Nanobody edits against a bacterial Hpt domain-containing protein

Target, an Hpt domain-containing protein from Eubacteriales incertae sedis: MEMKTALALGKAGVDTEAALRRLGGNTMLYEKVLIKFLDDQSFSEIGPALEQDDFETALKAAHTLKGVSANLGMNRLADACARIVSQIRAEKTEEAKTAYPELADAYNAVCAVLADEKADE

Starting nanobody: QVQLQESGGGLVQAGGSLRLSCAASGRDSGDSQMGWYRQAPGKERELVATIISRSLAVYADSVRGRFTIARDNAKNTVYLQMNSLNPEDTAVYYCNANVSDDDSTTPSDYWGQGTQVTVSS

Backbone model:
């Protein structure tokens, strides 16, 4: 992984060293997994589900995204997902909607870095 | 807590196939990253395959096209189908799960006890 990419991910709230250790130090594999993350559909389900008061769908999608992002070291995104999961479980559904923009911002920050990397291959 | 139980290892001739299973008990592992690692004698443990989310899988280059990882969320079980085996695949295969707790953004690592795969020439 190039130094520029690691720094950009760090600014997007990604702890690349912790995630890399979990993958046995295999940098090439971690990079493949990060690019594959762009194909995950969990994020795209959260916003519409919250808008339609489909909190069961929103909960499942946010919980899935929390797990994936945490495993990849995307700590900012994982924290935002955890907040929405906690709020829906506590039946604080309006707070979950208010918290959604931060989740979207964290997601977009990571994906912007990863999209640049995919284009530069 | 999550407990992982591997099965399906054994002795097989080169060119043969085996299917490993890893059943998870305890917490629902559907939101976690699950995968297979292997360790040959005198070598470091290496990632073989991992499922990041429901349908996103990543493989080590050495096994791509020969191994397939799959997950049955209803049974909390992950499978590794190993085709076209060769002696270099001889190792102890470990199931791994990285489970994100609702209370933490840092996933917890869980490991099975391992299952021996031996490929004779």
């Amino acid at each position: 992984m190039e130094m520029k990419t690691a720094l950009a991910l760090g600014k997007a709230g990604v702890d690349t060293e912790a995630a890399l250790r979990r993958l046995g130090g295999n940098t090439m594999l971690y990079e493949k997994v990060l690019i594959k993350f762009l194909d995950d559909q969990s994020f795209s389900e959260i916003g519409p589900a919250l808008e339609q008061d489909d909190f069961e769908t929103a909960l499942k999608a946010a919980h899935t995204l929390k797990g994936v992002s945490a495993n990849l070291g995307m700590n900012r995104l994982a924290d935002a997902c955890a907040r929405i999961v906690s709020q829906i479980r506590a039946e604080k559904t309006e707070e979950a909607k208010t918290a959604y923009p931060e989740l979207a911002d964290a997601y977009n920050a990571v994906c912007a870095v990863l999209a640049d990397e995919k284009a530069d291959e | 807590q999550v407990q992982l139980q591997e099965s399906g290892g054994g002795l097989v001739q080169a060119g043969g196939s085996l299917r490993l299973s890893c059943a998870a008990s305890g917490r629902d592992s559907g939101d976690s990253q699950m995968g297979w690692y292997r360790q040959a004698p005198g070598k470091e443990r290496e990632l073989v395959a991992t499922i990041i989310s429901r349908s996103l899988a990543v493989y080590a280059d050495s096994v791509r096209g020969r191994f397939t990882i799959a997950r049955d969320n209803a049974k909390n079980t992950v499978y590794l189908q190993m085709n076209s085996l060769n002696p270099e695949d001889t190792a102890v295969y470990y199931c791994n799960a990285n489970v994100s707790d609702d209370d933490s953004t840092t996933p917890s690592d869980y490991w099975g006890q391992g299952t021996q795969v031996t490929v004779s020439s």

The site was largely helical, taking in target residues R22 to D40, H63 to L72, and D79 and R89. At the start, the binder's CDR2 lay against target L29, V33 and K36, while CDR1 and CDR3 reached H63, K66 and N71. Framework residues joined in near target R22, L29 and K32. Numbering is sequential along each chain, not an antibody scheme. All structures and changes in binding were computed, not measured. Each variant was compared with the baseline, the best design up to that point.

V58Y, in the binder's CDR2, was predicted to be deleterious. The valine had rested against target L29, V33 and K36. The tyrosine variant could not be placed reliably, so crowding by the ring is only a plausible explanation.

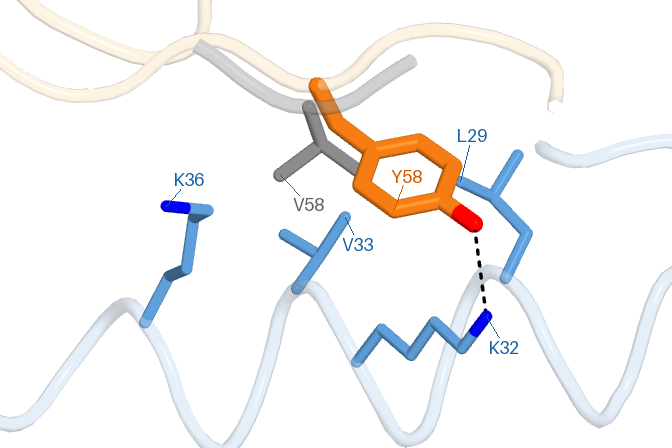
V58Y near target L29, K32, V33 and K36, with the old side chain gray, the new one orange and target residues blue. These views use one predicted model apiece and draw its polar contacts as dashes; the text counts only contacts that most of the models share.

Q33L in CDR1, together with V58A, raised predicted affinity greatly and became the baseline. Leucine kept the glutamine's contact with target N71 and also reached L23, a natural hydrophobic partner. Alanine only grazed the surface that valine had occupied, while binder Y37 gained a hydrogen bond to the target's G24 backbone and binder L47 met L23. The smaller residue may have let the framework settle closer, though neither edit can be credited alone.

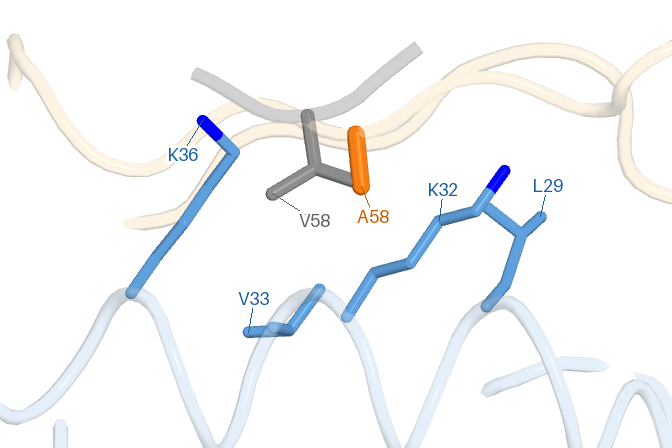
V58A beside target L29, K32, V33 and K36.

Predicted affinity was much lower with L33F and the CDR3 edit D103Y. Phenylalanine retained target N71 but lost L23, and the new contacts of binder Y37 and L47 disappeared. The aspartate had only brushed target K66, and tyrosine found no stable partner. A poorly fitting ring at 33 could explain this, but the lost negative charge may also have mattered.

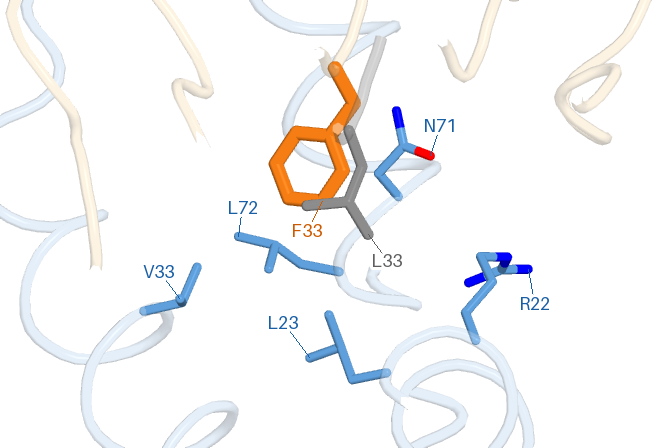
L33F among target R22, L23, V33, N71 and L72.

P107V, in CDR3, was predicted to be strongly beneficial and was carried forward. Valine lay against the same target residues as proline: R22, A70 and N71. Elsewhere, binder S100 gained a hydrogen bond to target K66, D102 gained a backbone hydrogen bond to target R89, and A58 settled against target K32. Removing proline's backbone constraint while keeping a nonpolar side chain probably let the loop sit better.

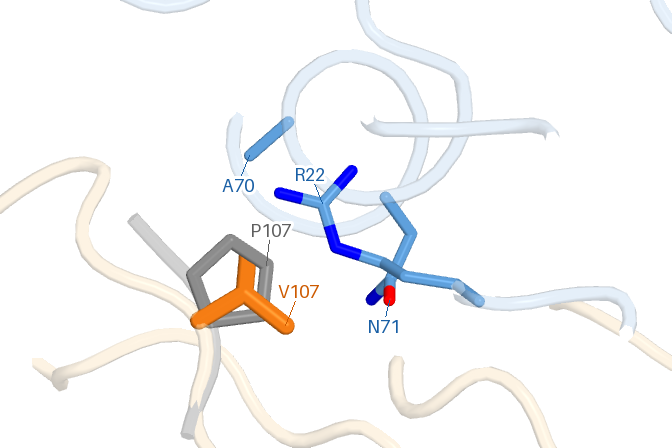
P107V against target R22, A70 and N71.

D31P, in CDR1, lowered predicted affinity sharply. Aspartate had lain against target G67, whereas proline touched T64. Binder I52 lost target N71, and D102 lost its backbone bond to R89, suggesting that the effect spread beyond CDR1.

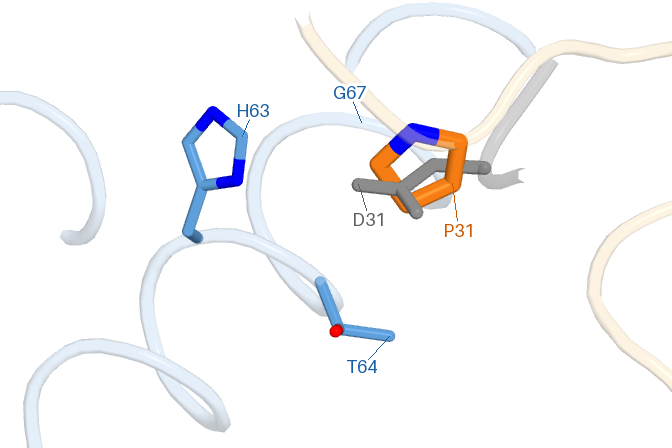
D31P near target H63, T64 and G67.

Combining D31S with A58V was also predicted to be strongly deleterious. Serine only skimmed target H63 and G67. The restored valine regained target L29, V33 and K36, but binder L33 lost L23 and Y37 lost G24. This fitted the idea that bulk at 58 held the binder off that patch, although the serine may have shared the blame.

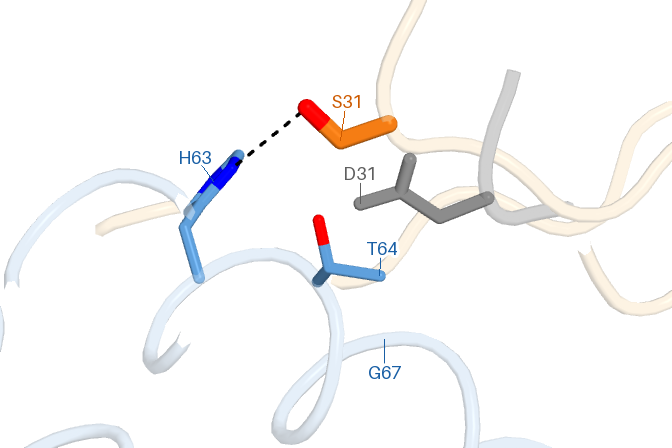
D31S near target H63, T64 and G67.

With L33I and the CDR2 edit L56M, predicted affinity fell a long way. Methionine extended leucine's contact with target K36 to F37 and D40. Isoleucine, like phenylalanine before it, kept N71 but missed L23, and binder Y37 again parted from G24. Leucine's shape therefore seemed to matter more than hydrophobicity alone, though both comparisons included a second edit.

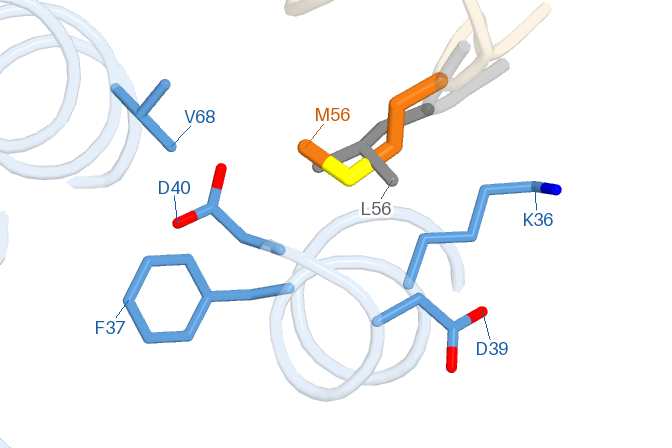
L56M beside target K36, F37, D39, D40 and V68.

The CDR3 pair D101E and V107T gave much lower predicted affinity. Glutamate preserved the backbone hydrogen bond to target K66. Threonine hydrogen-bonded to target R22 but gave up valine's contacts with A70 and N71, and binder D102 lost its salt bridge and backbone bond to R89. A hydroxyl may suit this spot less well than a methyl, but the longer acid could also have shifted the loop.

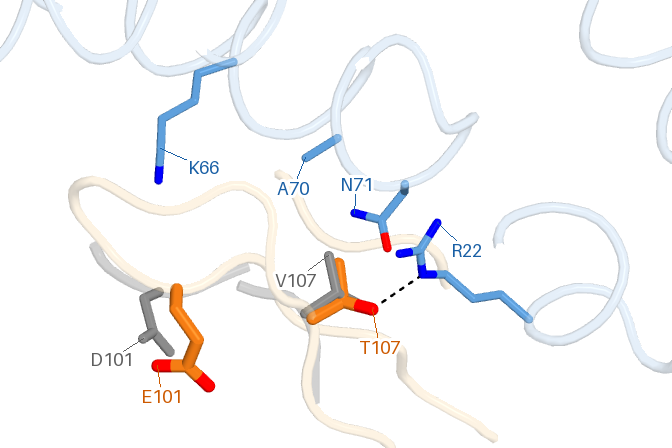
V107T and D101E with target R22, K66, A70 and N71.

S55G, in CDR2, was predicted to be highly deleterious. Neither serine nor glycine had a lasting target contact, yet binder I52 lost N71, and A58 and Y59 lost their hold on K32. Glycine's extra backbone freedom may have unsettled the loop.

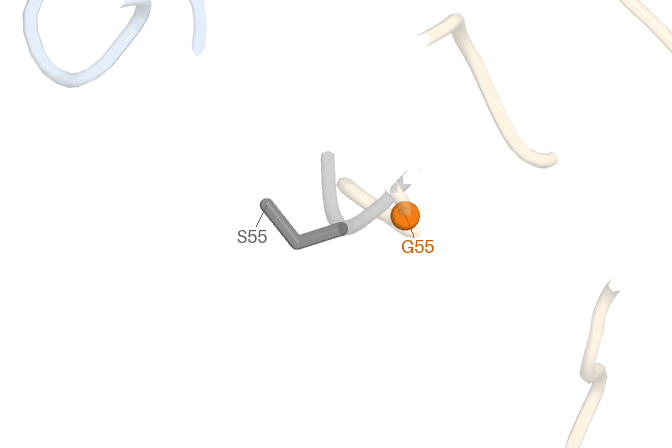
S55G, with no target residue close enough to be drawn.

L56I was predicted to be neutral, and the baseline stood. Isoleucine kept target K36 and added V33 and F37, while binder I52 lost L72. The position appeared to tolerate either aliphatic shape, with no net reward for the wider contact.

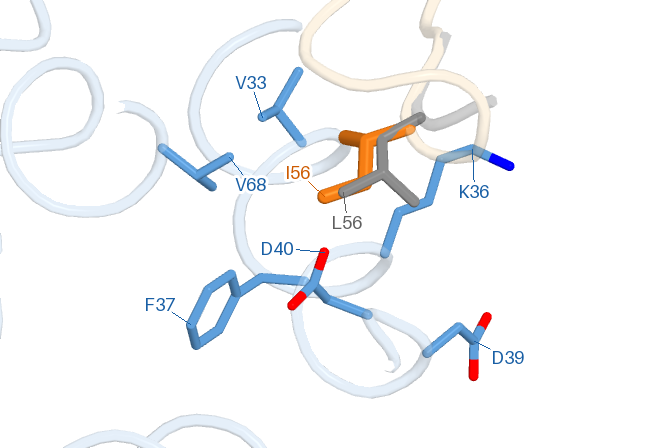
L56I beside target V33, K36, F37, D39, D40 and V68.

S53R, also in CDR2, left predicted affinity about the same and was not kept. Serine had been only loosely near target D40 and V68. Arginine made a salt bridge with D40, hydrogen-bonded to S42 and lay along T64 and V68. The cost of desolvating and ordering a long charged side chain may have cancelled those gains.

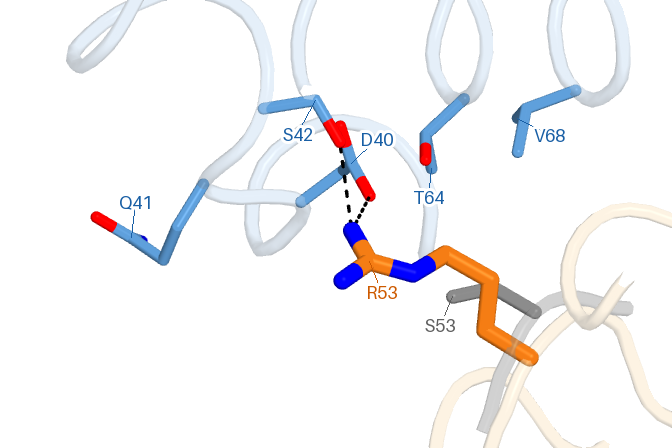
S53R with target D40, Q41, S42, T64 and V68.

A large drop in predicted affinity followed S32L in CDR1. Both residues made only glancing contact with target N71, so leucine's bulk bought nothing there. Binder Y37 lost its packing against G24, I52 lost N71 and A58 lost K32, suggesting a shift in how the whole binder sat.

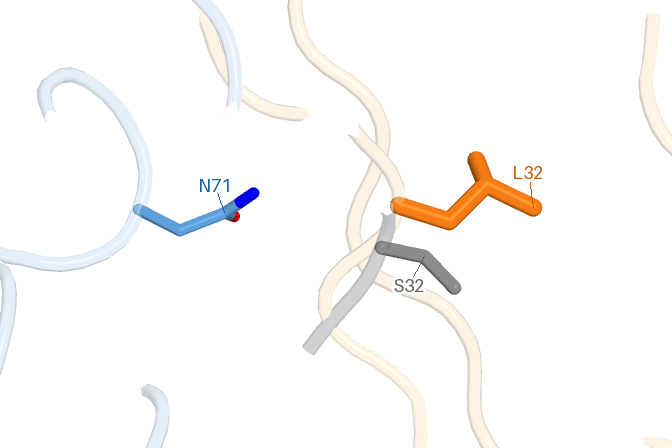
S32L near target N71.

D101L was predicted to be deleterious. The aspartate's backbone had hydrogen-bonded to target K66, which leucine scarcely reached, and neighboring D102 lost its salt bridge and backbone bond to R89. The glutamate variant had lost those R89 links too, so aspartate may have shaped this turn in a way that charge alone could not.

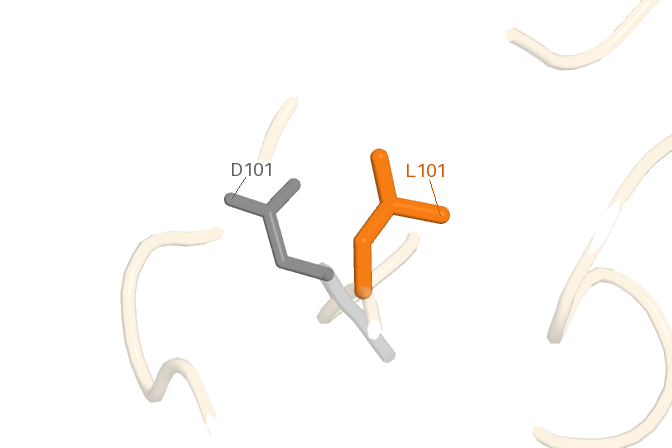
D101L, with no target residue close enough to be drawn.

Predicted affinity was higher with D28I in CDR1, which became the baseline. Neither side chain engaged the target consistently, but binder D31 gained a backbone hydrogen bond to target N71. The benefit was presumably indirect, perhaps through the conformation of CDR1.

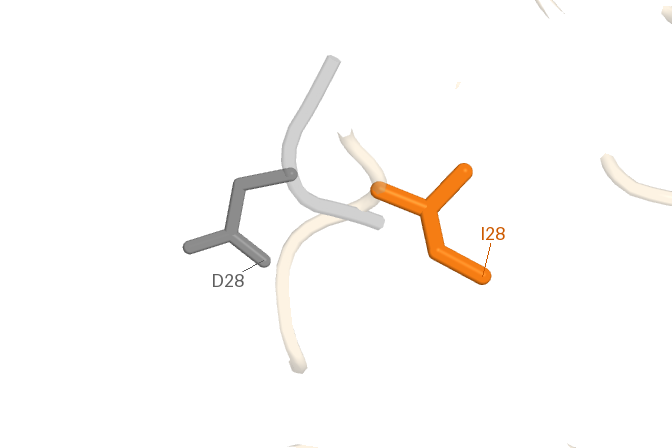
D28I, with no target residue close enough to be drawn.

S29P in CDR1 and S100V in CDR3 were together predicted to be neutral and were not retained. Position 29 stayed clear of the target. Valine lay against target G67 and A70, firmer than serine's light touch, and binder D103 gained a salt bridge with R89, but V107 lost N71. Gains and losses may have balanced.

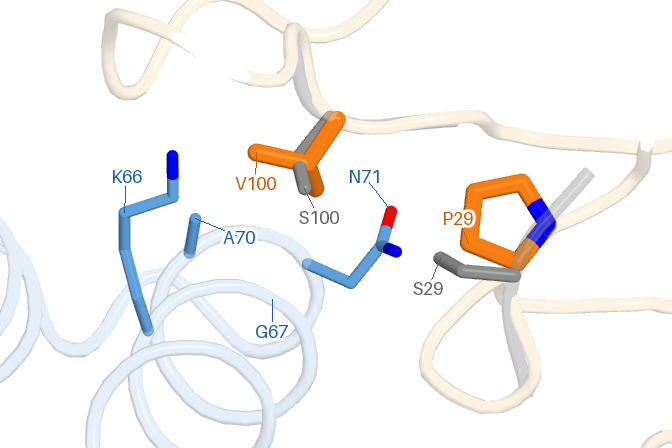
S100V and S29P with target K66, G67, A70 and N71.

S55G, this time on the baseline carrying I28, again gave much lower predicted affinity. Position 55 still had no stable target partner. Binder I52 once more lost N71, and D102 lost backbone bonds to H63 and R89. The repeat supported a structural role for the serine.

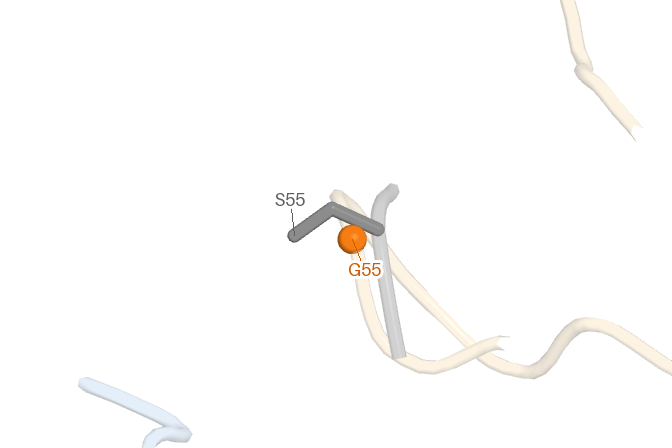
S55G, with no target residue near enough to be shown.

The best design carried D28I, Q33L, V58A and P107V. Its predicted affinity was much higher than the starting nanobody's, and its interface was modelled with confidence.

Final nanobody: QVQLQESGGGLVQAGGSLRLSCAASGRISGDSLMGWYRQAPGKERELVATIISRSLAAYADSVRGRFTIARDNAKNTVYLQMNSLNPEDTAVYYCNANVSDDDSTTVSDYWGQGTQVTVSS

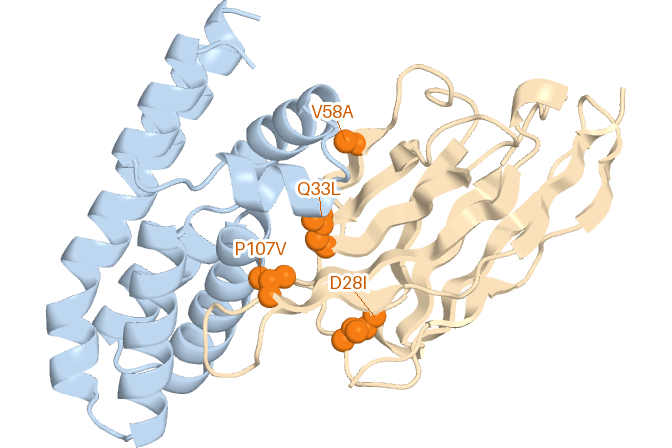
The final complex, with the target pale blue, the binder pale orange and side chains that differ from the start as orange spheres.

The predictions favored a binder that fitted closely around target L23, G24 and N71. That meant leucine at binder 33, paired with a small alanine at 58, with framework Y37 bonding to the R22 and G24 backbone and L47 covering L23 and L29. Binder I52 lay against target V68, N71 and L72, and its loss of N71 recurred in variants with much lower predicted affinity. At 107, a compact nonpolar valine suited target R22, A70 and N71. On the polar side, the models favored aspartate at 101 and kept D102 engaged with target H63 and R89, while binder D61 paired with target K32.

Away from direct packing, the predictions favored isoleucine over aspartate at 28 and keeping D31, S32 and S55. They argued against tyrosine at 58, proline at 31, leucine at 32 or 101, and glycine at 55. Less certainly, because the edits came in pairs, they disfavored phenylalanine or isoleucine at 33 and threonine at 107. Extra contacts from 53 or 56 brought no predicted gain, so the overall seating of the binder appeared to matter more than how much of the target any one side chain touched.